Target, a transcriptional regulator from Bacilli (possibly one domain of it): MILYKLGSIRTNNFNDPEIMKKIGSMWENVFNKYDIENANMYAVYEEYESDYKGDYTLSLYTTKEYDADTIEVSLNDMTLYRCENREEIPKVWAKIWEDEEQNIIERKYDRDFEQYNSDNTINILISTK

Starting nanobody: QVQLQESGGGSVQAGGSLTLSCAASGYEDEWRIIGWFRQAPGKENEGVAAILTSARFTTYADSVKGRFTISRDNAKDTVYLRMNSLKPEDTAIYYCASREFPPGKYNGKYYWGQGTQVTVSS

Backbone model:
């Protein structure tokens, strides 16, 4: 499938004091610049420096066509972690990190996805070996 | 409402040690990131050490690895930063901060303490 990049930031989960401002500003800029009402939206974790403790790029993508940078991706062989709502996202990421520390999964660290569904559920799709 | 109060700052000679405490209350979740940040005169705020409370993962800035240790007590109400082998360049205001770590969540909550001064003299 083809995804169109609407915005991105570079950050770190543990040592970036600006992370929440960066994420919020990225979403606000996207809402202000694009007509994404009813668009299929993805948050994509990419350009990992190392593992989850290192720096990474967080980007917002859509399936709606724009004059923007694109990626072509397949989600078929990814490990699925489901969130019932947005409040569960941090808990599910903590579980993903616990699973990799226990070698329950082996992550590739190429691209990982948050897929926002219309029923307010979220699929976190982890690229695994 | 998370509330954070730092303590344990002060003056020490180079090579000395200090332990900072961050009393944290109002936690609703086990998956918060609690971290220490510092701001030296004329410099930007930088991350020093952080701990993920639910999974006990820790990280450190390269400049403090091997000298500083972040830890959390058994009661989970206090986070410590033990600082050994202190250098004059460690002189800064040290802040405790707490947040959710929600990738993609733009309205997450971020809480900061008032800061505590650490001064390291030659």
């Amino acid at each position: 499938m083809i995804l169109y990049k609407l915005g991105s930031i570079r950050t770190n989960n543990f040592n970036d004091p600006e992370i929440m401002k960066k994420i919020g500003s990225m979403w606000e800029n996207v809402f202000n610049k694009y007509d994404i009402e009813n668009a299929n939206m993805y948050a994509v974790y990419e350009e990992y420096e190392s593992d989850y403790k290192g720096d990474y790029t967080l980007s917002l993508y859509t399936t709606k066509e724009y004059d923007a940078d694109t990626i072509e991706v397949s989600l078929n062989d990814m490990t699925l972690y489901r969130c019932e709502n947005r409040e569960e996202i941090p808990k599910v990421w903590a579980k993903i990190w616990e699973d990799e520390e226990q070698n329950i999964i082996e992550r590739k660290y190429d691209r990982d996805f948050e897929q926002y569904n219309s029923d307010n559920t979220i699929n976190i799709l982890i690229s695994t070996k | 409402q998370v509330q954070l109060q730092e303590s344990g700052g002060g003056s020490v000679q180079a090579g000395g040690s200090l332990t900072l405490s961050c009393a944290a209350s109002g936690y609703e979740d086990e998956w918060r990131i609690i971290g220490w940040f510092r701001q030296a005169p004329g410099k930007e705020n930088e991350g020093v050490a952080a701990i993920l409370t639910s999974a006990r993962f820790t990280t450190y800035a390269d400049s403090v690895k091997g000298r500083f240790t972040i830890s959390r007590d058994n009661a989970k109400d206090t986070v410590y930063l033990r600082m050994n082998s202190l250098k004059p360049e460690d002189t800064a205001i040290y802040y405790c901060a707490s947040r959710e770590f929600p990738p993609g969540k733009y309205n997450g909550k971020y809480y900061w303490g008032q800061g505590t001064q650490v001064t390291v003299s030659s």

The site on the target is mostly helical, including I19 to F31 and R86 to E101, with contributions from strands and from the loops around F14 and K53. Numbering runs sequentially along each chain, not by an antibody scheme. All structures and binding outcomes here are computed, not measured.

The first variant changes nanobody L to I at position 52 in CDR2, plus R to W at 99 and G to Q at 108 in CDR3. The starting design has no reliable docked position, so the old contacts are unknown. Swapped in together, these mutations boost predicted binding, and the variant becomes the incumbent, the design to beat. I52 rests on target W97 and Q108 on target M20, while W99 meets target F14 and hydrogen-bonds to the N13 backbone. An indole plausibly suits this mix of nonpolar surface and exposed backbone, but the credit is shared.

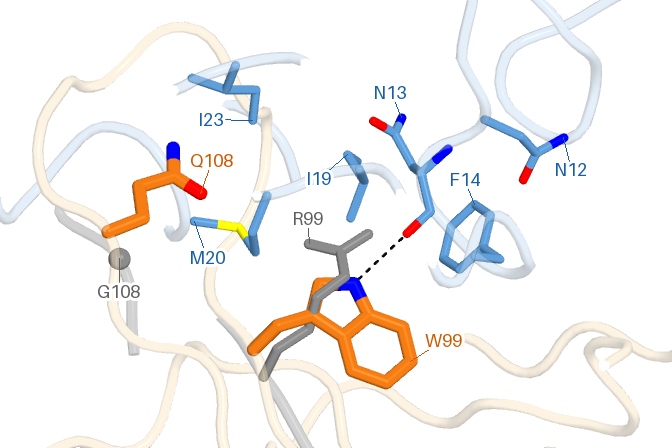
R to W at 99 and G to Q at 108, with old side chains gray, new ones orange, and target residues including N13, F14 and M20 blue. Here and below, any dashes link polar atoms that lie close in one sampled model; the text follows the consensus of the predictions, so the two can differ.

Next is G to S at position 104, where the glycine only grazes target W27, E114 and Y116. From what the model says, this likely enhances binding, and it is kept. The serine hydrogen-bonds to target E114 and, through its backbone, to W27. A small hydroxyl probably gives the carboxylate a partner without crowding it.

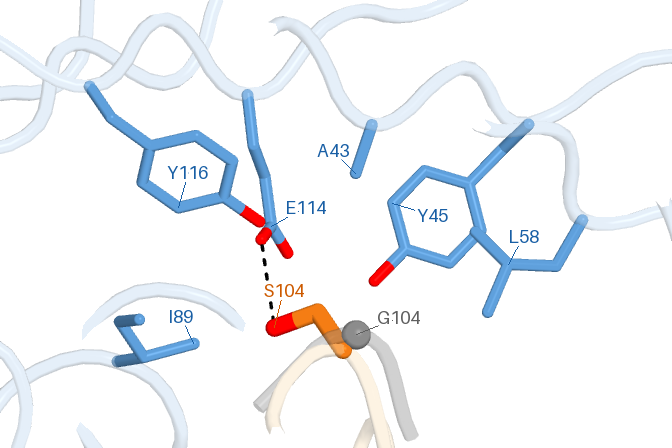
G to S at 104, near target Y45, E114 and Y116.

Now take K to R at position 105 with Y to V at 110. The lysine lies against the like-charged target R86, and the tyrosine covers target I19 and M20. This variant is predicted to bind less strongly than the incumbent and is dropped. R105 still faces that positive charge, and V110 loses target I19, although nanobody W99 gains M20. Valine may be too short here.

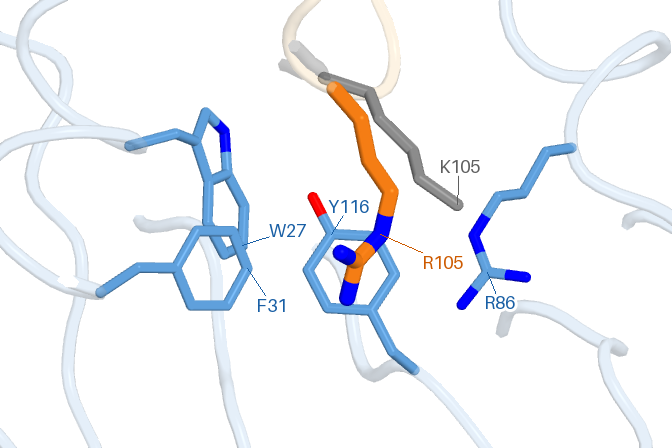
K to R at 105, near target W27, F31 and R86.

Y to M at position 110 replaces the same tyrosine over target I19 and M20. Predicted binding is enhanced, and methionine stays. It touches target P17 and M20, suggesting that a long, flexible chain fits this patch. Nanobody W99 gains target M20 and nanobody F101 gains target N13, while S104 loses its hydrogen bonds and Q108 its contact.

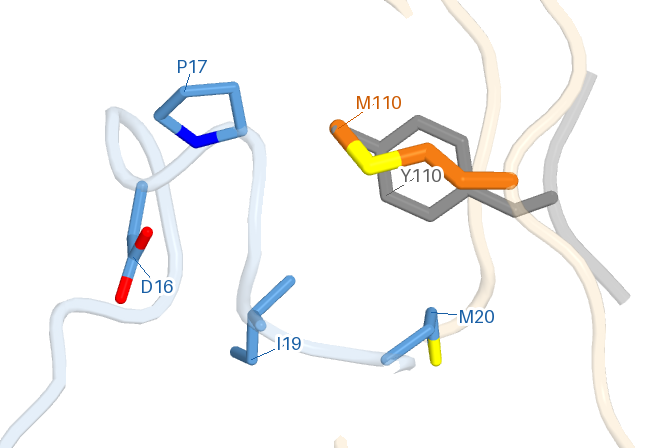
Y to M at 110, near target P17, I19 and M20.

In CDR2, F to I at position 57 removes a ring lying against target W97 and E98. Placed in the incumbent, it boosts computed binding and is carried forward. I57 contacts target Y52 and W97, and nanobody A55 and K105 pick up target E98 and Y116, respectively. Trading an acidic neighbour for an aromatic one may suit a hydrophobic side chain.

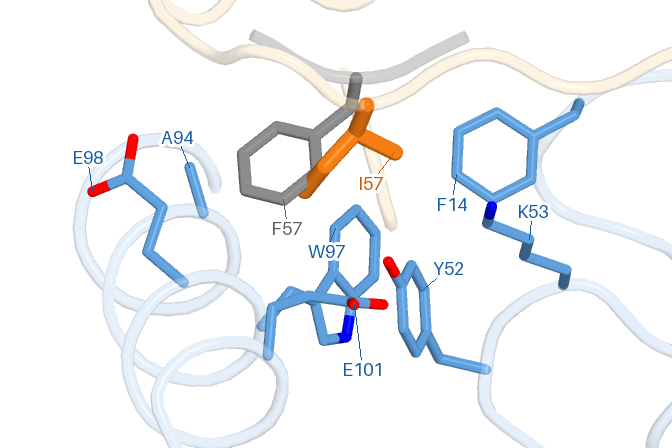
F to I at 57, near target Y52, W97 and E98.

Another variant combines A to L at position 50, Y to M at 106 and Q to L at 108. A50 touches target F14, Y106 has no consistent partner, and Q108 is here modelled against target M20 again. The model says the set likely diminishes binding greatly, so it is discarded. The nanobody no longer docks reliably, leaving no contacts to explain why.

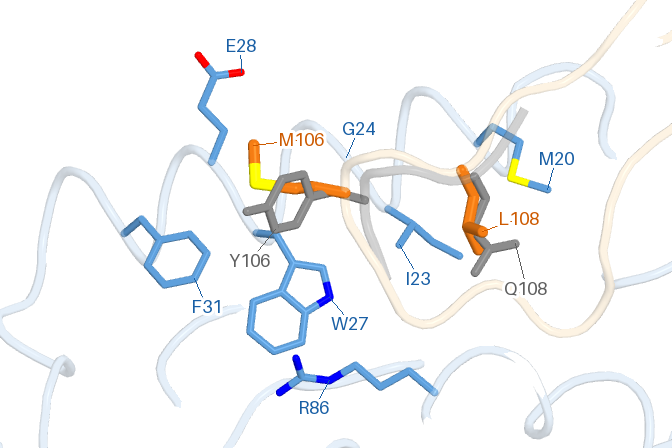
Y to M at 106 and Q to L at 108, near target M20, W27 and F31.

Then come T to V at position 58 and W to I at 99. The T58 backbone hydrogen-bonds to target K53, while W99 engages target N13, F14 and M20. The pair is predicted to bind far less strongly than the incumbent and is rejected. V58 keeps its bond, but I99 retains only target M20. Nanobody E100 and K105 also lose contacts, though G47 gains a backbone bond to target N15. Losing the ring and its hydrogen bond is the likelier cause.

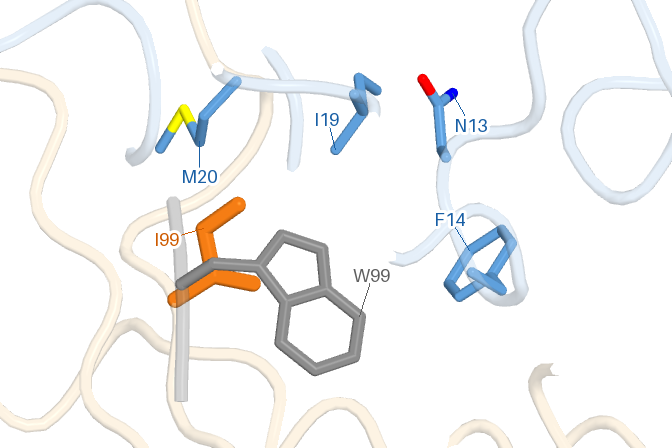
W to I at 99, near target N13, F14 and M20.

F to V at position 101 is paired with K to R at 105. The phenylalanine touches target A94 and W97, and the lysine target Y116. Modelled binding is enhanced, and both are adopted. V101 meets target N13 and W97, while R105 lies along target R86 and forms a salt bridge with E87. That bridge, absent from the earlier arginine variant, may help, but neither mutation is tested alone.

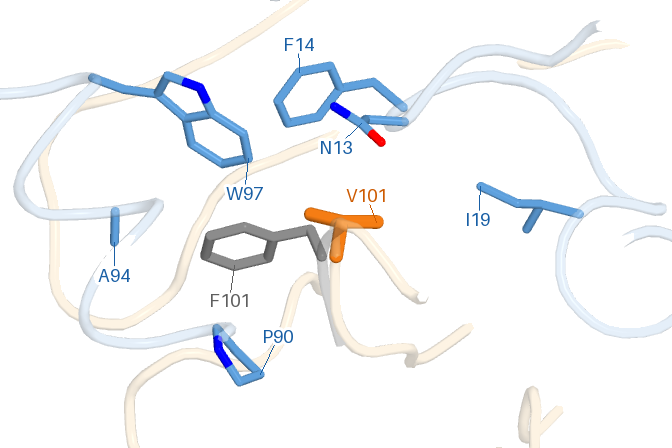
F to V at 101, near target N13, A94 and W97.

Back in CDR2, consider A to I at position 50, I to M at 52 and T to E at 58. A50 and I52 share target F14, I52 also touches target W97, and T58 bonds to target K53. Swapped in, the trio impairs predicted binding and is left behind. I50 keeps target F14 and I57 gains it, but M52 loses it. E58 loses the backbone bond, and nanobody W31 leaves target P90. The larger side chains may shift the loop.

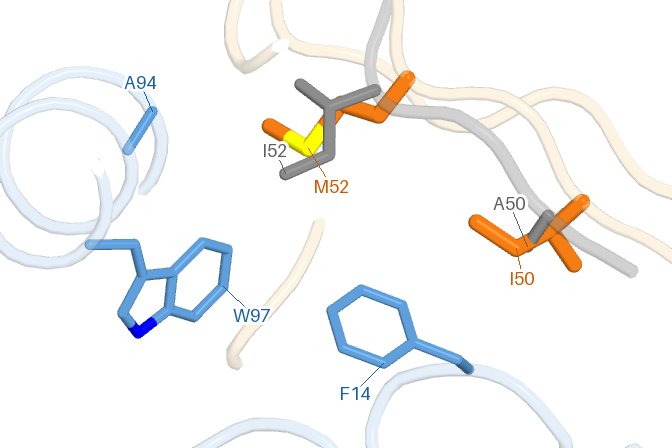
I to M at 52 and A to I at 50, near target F14, A94 and W97.

K to E at position 109 reverses a charge that just brushes target M20. By the model, it likely has no effect on binding, so lysine stays. Nanobody W31 gains target A94, but the glutamate remains peripheral, probably why its charge matters little.

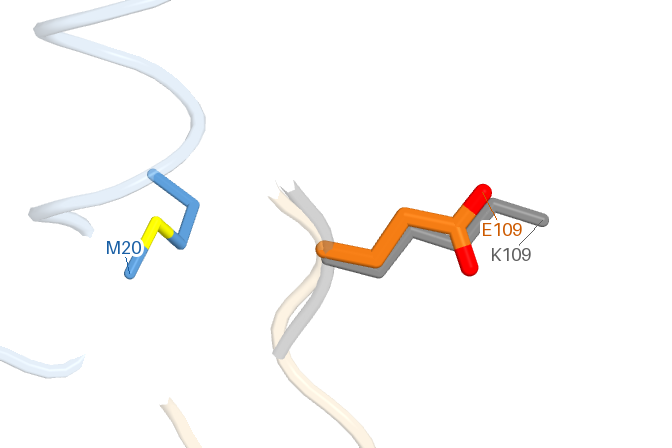
K to E at 109, beside target M20.

T to I at position 58 alters the residue whose backbone bonds to target K53. The variant is expected to bind about as strongly as the incumbent, which stands. The bond survives, and nanobody I57 gains target F14.

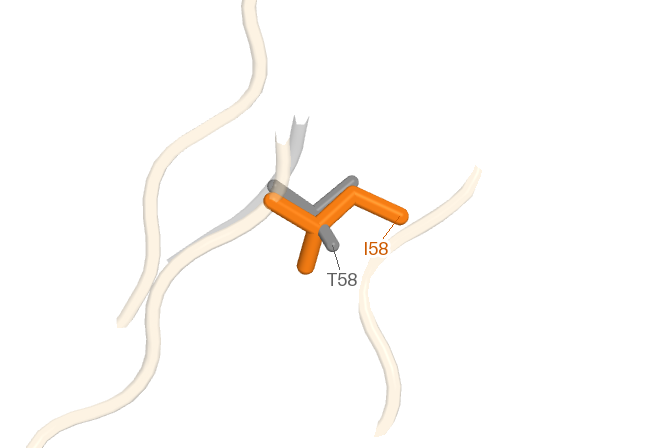
T to I at 58, with no target residue close enough to draw.

T to S at position 58 trims a methyl group from that same partner of target K53. Predicted binding is preserved, and threonine remains. The bond again persists, presumably because it does not use the side chain.

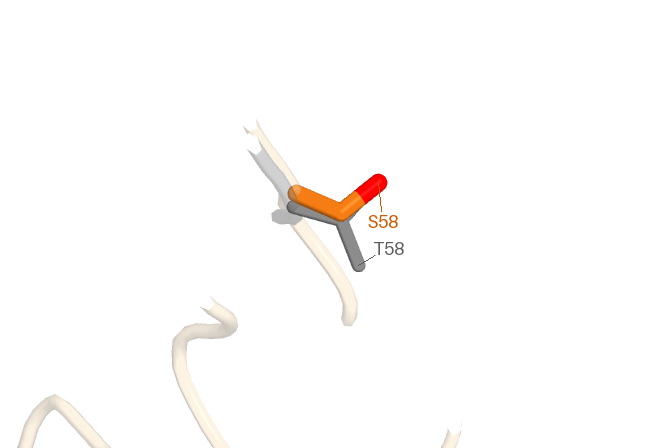
T to S at 58, with no target residue close enough to draw.

Next, I to T at position 52 accompanies Y to F at 106. I52 touches target F14 and W97, and Y106 by now lies against target W27 and F31. The swap leaves computed binding about the same and is not adopted. F106 keeps both contacts, suggesting the hydroxyl is dispensable. T52 loses its partners, perhaps offset by nanobody I57 reaching target F14.

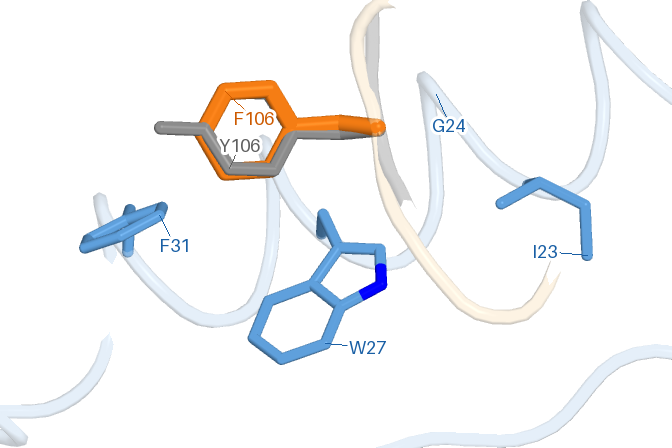
Y to F at 106, near target W27 and F31.

Now combine W to Y at position 31 in CDR1, A to T at 55 and P to G at 102. The tryptophan touches target P90 and K91, the alanine skims target E98, and the proline sits against target Y45, W93 and W97. The model says this likely enhances binding, and all three enter the incumbent. Y31 adds target A94, and T55 settles against target E98. G102 makes little contact, but neighbouring V101 trades target N13 for P90, W93 and A94. Glycine may free the loop to lie along that helix, though its share cannot be separated.

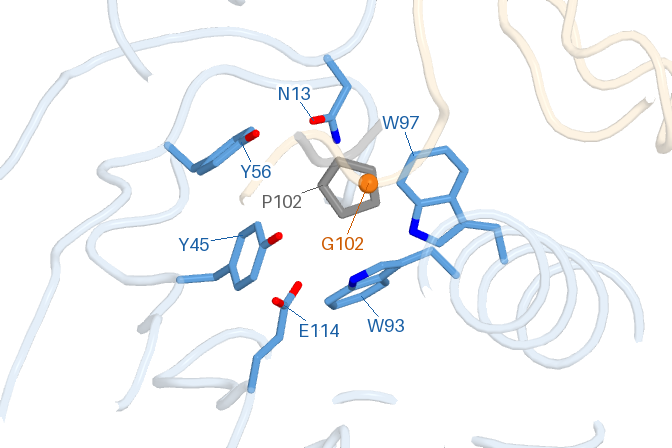
P to G at 102, near target Y45, W93 and W97.

T to S at position 55 shrinks the residue against target E98. The variant is predicted to bind about as strongly as the incumbent, so threonine stays. Serine keeps the contact, suggesting the methyl adds little.

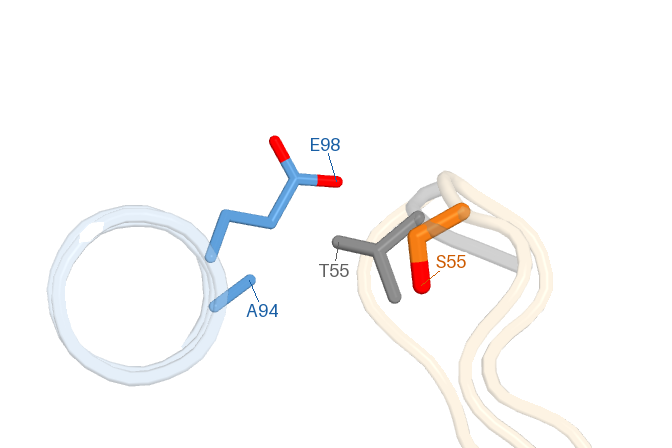
T to S at 55, near target A94 and E98.

Another set is W to Y at position 99, G to R at 102 and K to E at 109. W99 engages target N13, F14 and M20, G102 skims target Y45, I89, W93 and W97, and K109 grazes target M20. Computed binding is preserved, and the incumbent holds. Y99 loses target F14 but keeps the N13 backbone bond, so another aromatic donor seems workable. R102 lies against target Y45, Y56, W93 and W97, a gain possibly cancelled by repulsion from target R107.

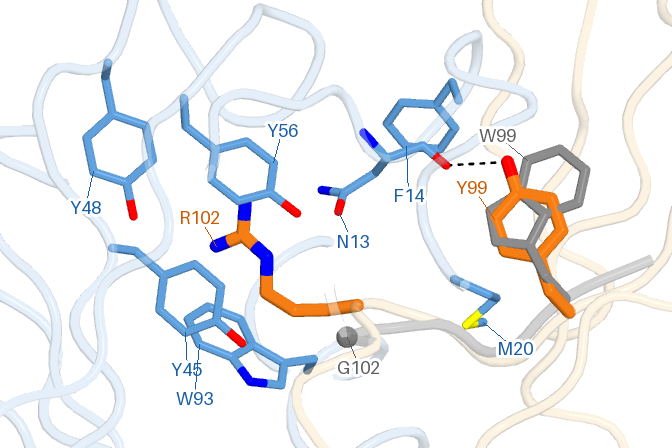
G to R at 102 and W to Y at 99, near target N13, F14, Y45 and W93.

K to P at position 109 puts a rigid residue where lysine grazes target M20. In the incumbent, it does not appreciably alter predicted binding and is not kept. Proline makes the same faint contact, consistent with a tolerant edge position.

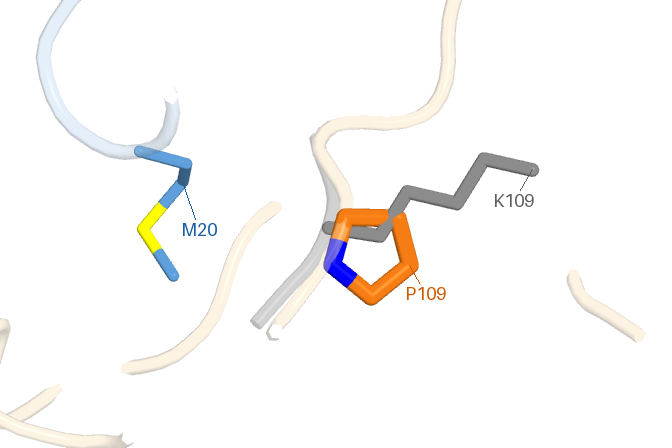
K to P at 109, beside target M20.

Then take G to L at position 102, S to N at 104 and R to Q at 105. G102 skims the target's aromatic cluster, S104 again bonds to target W27 and E114, and R105 touches target R86 and I89 while bonding to the R86 backbone. From the model, these mutations likely diminish binding, and they are dropped. L102 contacts target N13, Y45, W93 and W97, N104 meets target I89, and Q105 meets target W27 and R86. However, the hydrogen bonds from 104 and 105 vanish, and V101 loses target A94. The added packing apparently fails to repay those losses.

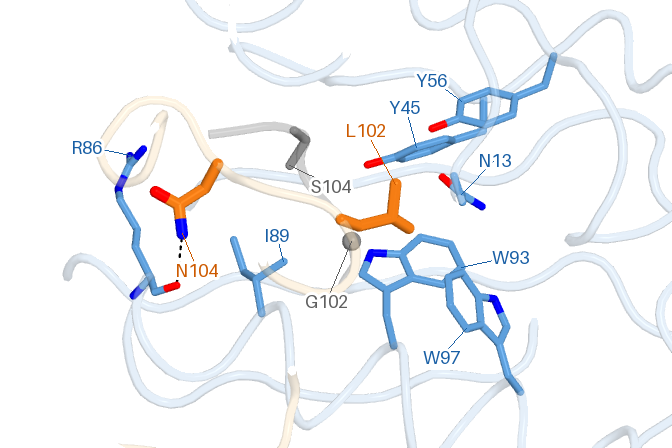
S to N at 104 and G to L at 102, near target Y45, I89, W93 and W97.

The best design overall carries Y31, I52, T55, I57, W99, V101, G102, S104, R105, Q108 and M110. It has a confidently modelled interface and is predicted to bind far better than the start.

Its sequence: QVQLQESGGGSVQAGGSLTLSCAASGYEDEYRIIGWFRQAPGKENEGVAAIITSTRITTYADSVKGRFTISRDNAKDTVYLRMNSLKPEDTAIYYCASWEVGPSRYNQKMYWGQGTQVTVSS

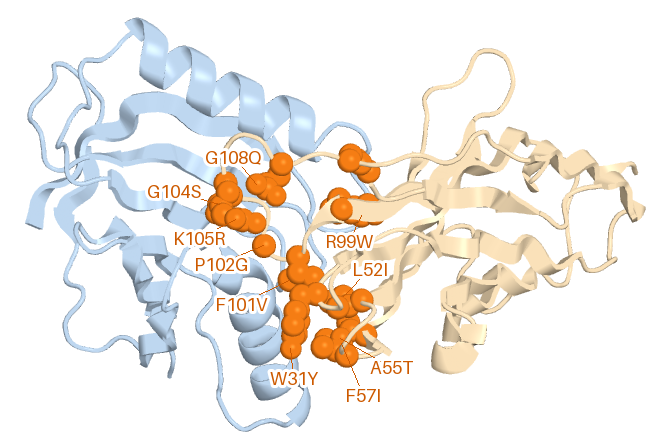
The whole final complex, with the target pale blue, the nanobody pale orange and side chains that differ from the start as orange spheres.

For this target, the predictions favor hydrophobic coverage of two patches. Along target N13 to M20, they favor an aromatic hydrogen-bond donor at nanobody position 99 and methionine at 110, supported by P103 and framework F37 and W112. Along target P90 to W97, they favor isoleucine at nanobody 57 and, on evidence from combined mutations, Y31 and V101 with a flexible G102. Elsewhere the best design has a small hydroxyl at 104 facing target E114, arginine at 105 by target R86, and a ring at 106 against target W27 and F31.

Nanobody position 109 is permissive, 55 accepts serine or threonine, and 58 accepts either of those or isoleucine. The predictions disfavor variants that enlarge A50, put an aliphatic residue at 99, shorten 110 to valine, place glutamate at 58, or replace S104 and R105 with amides, though each of those warnings comes from mutations made in combination.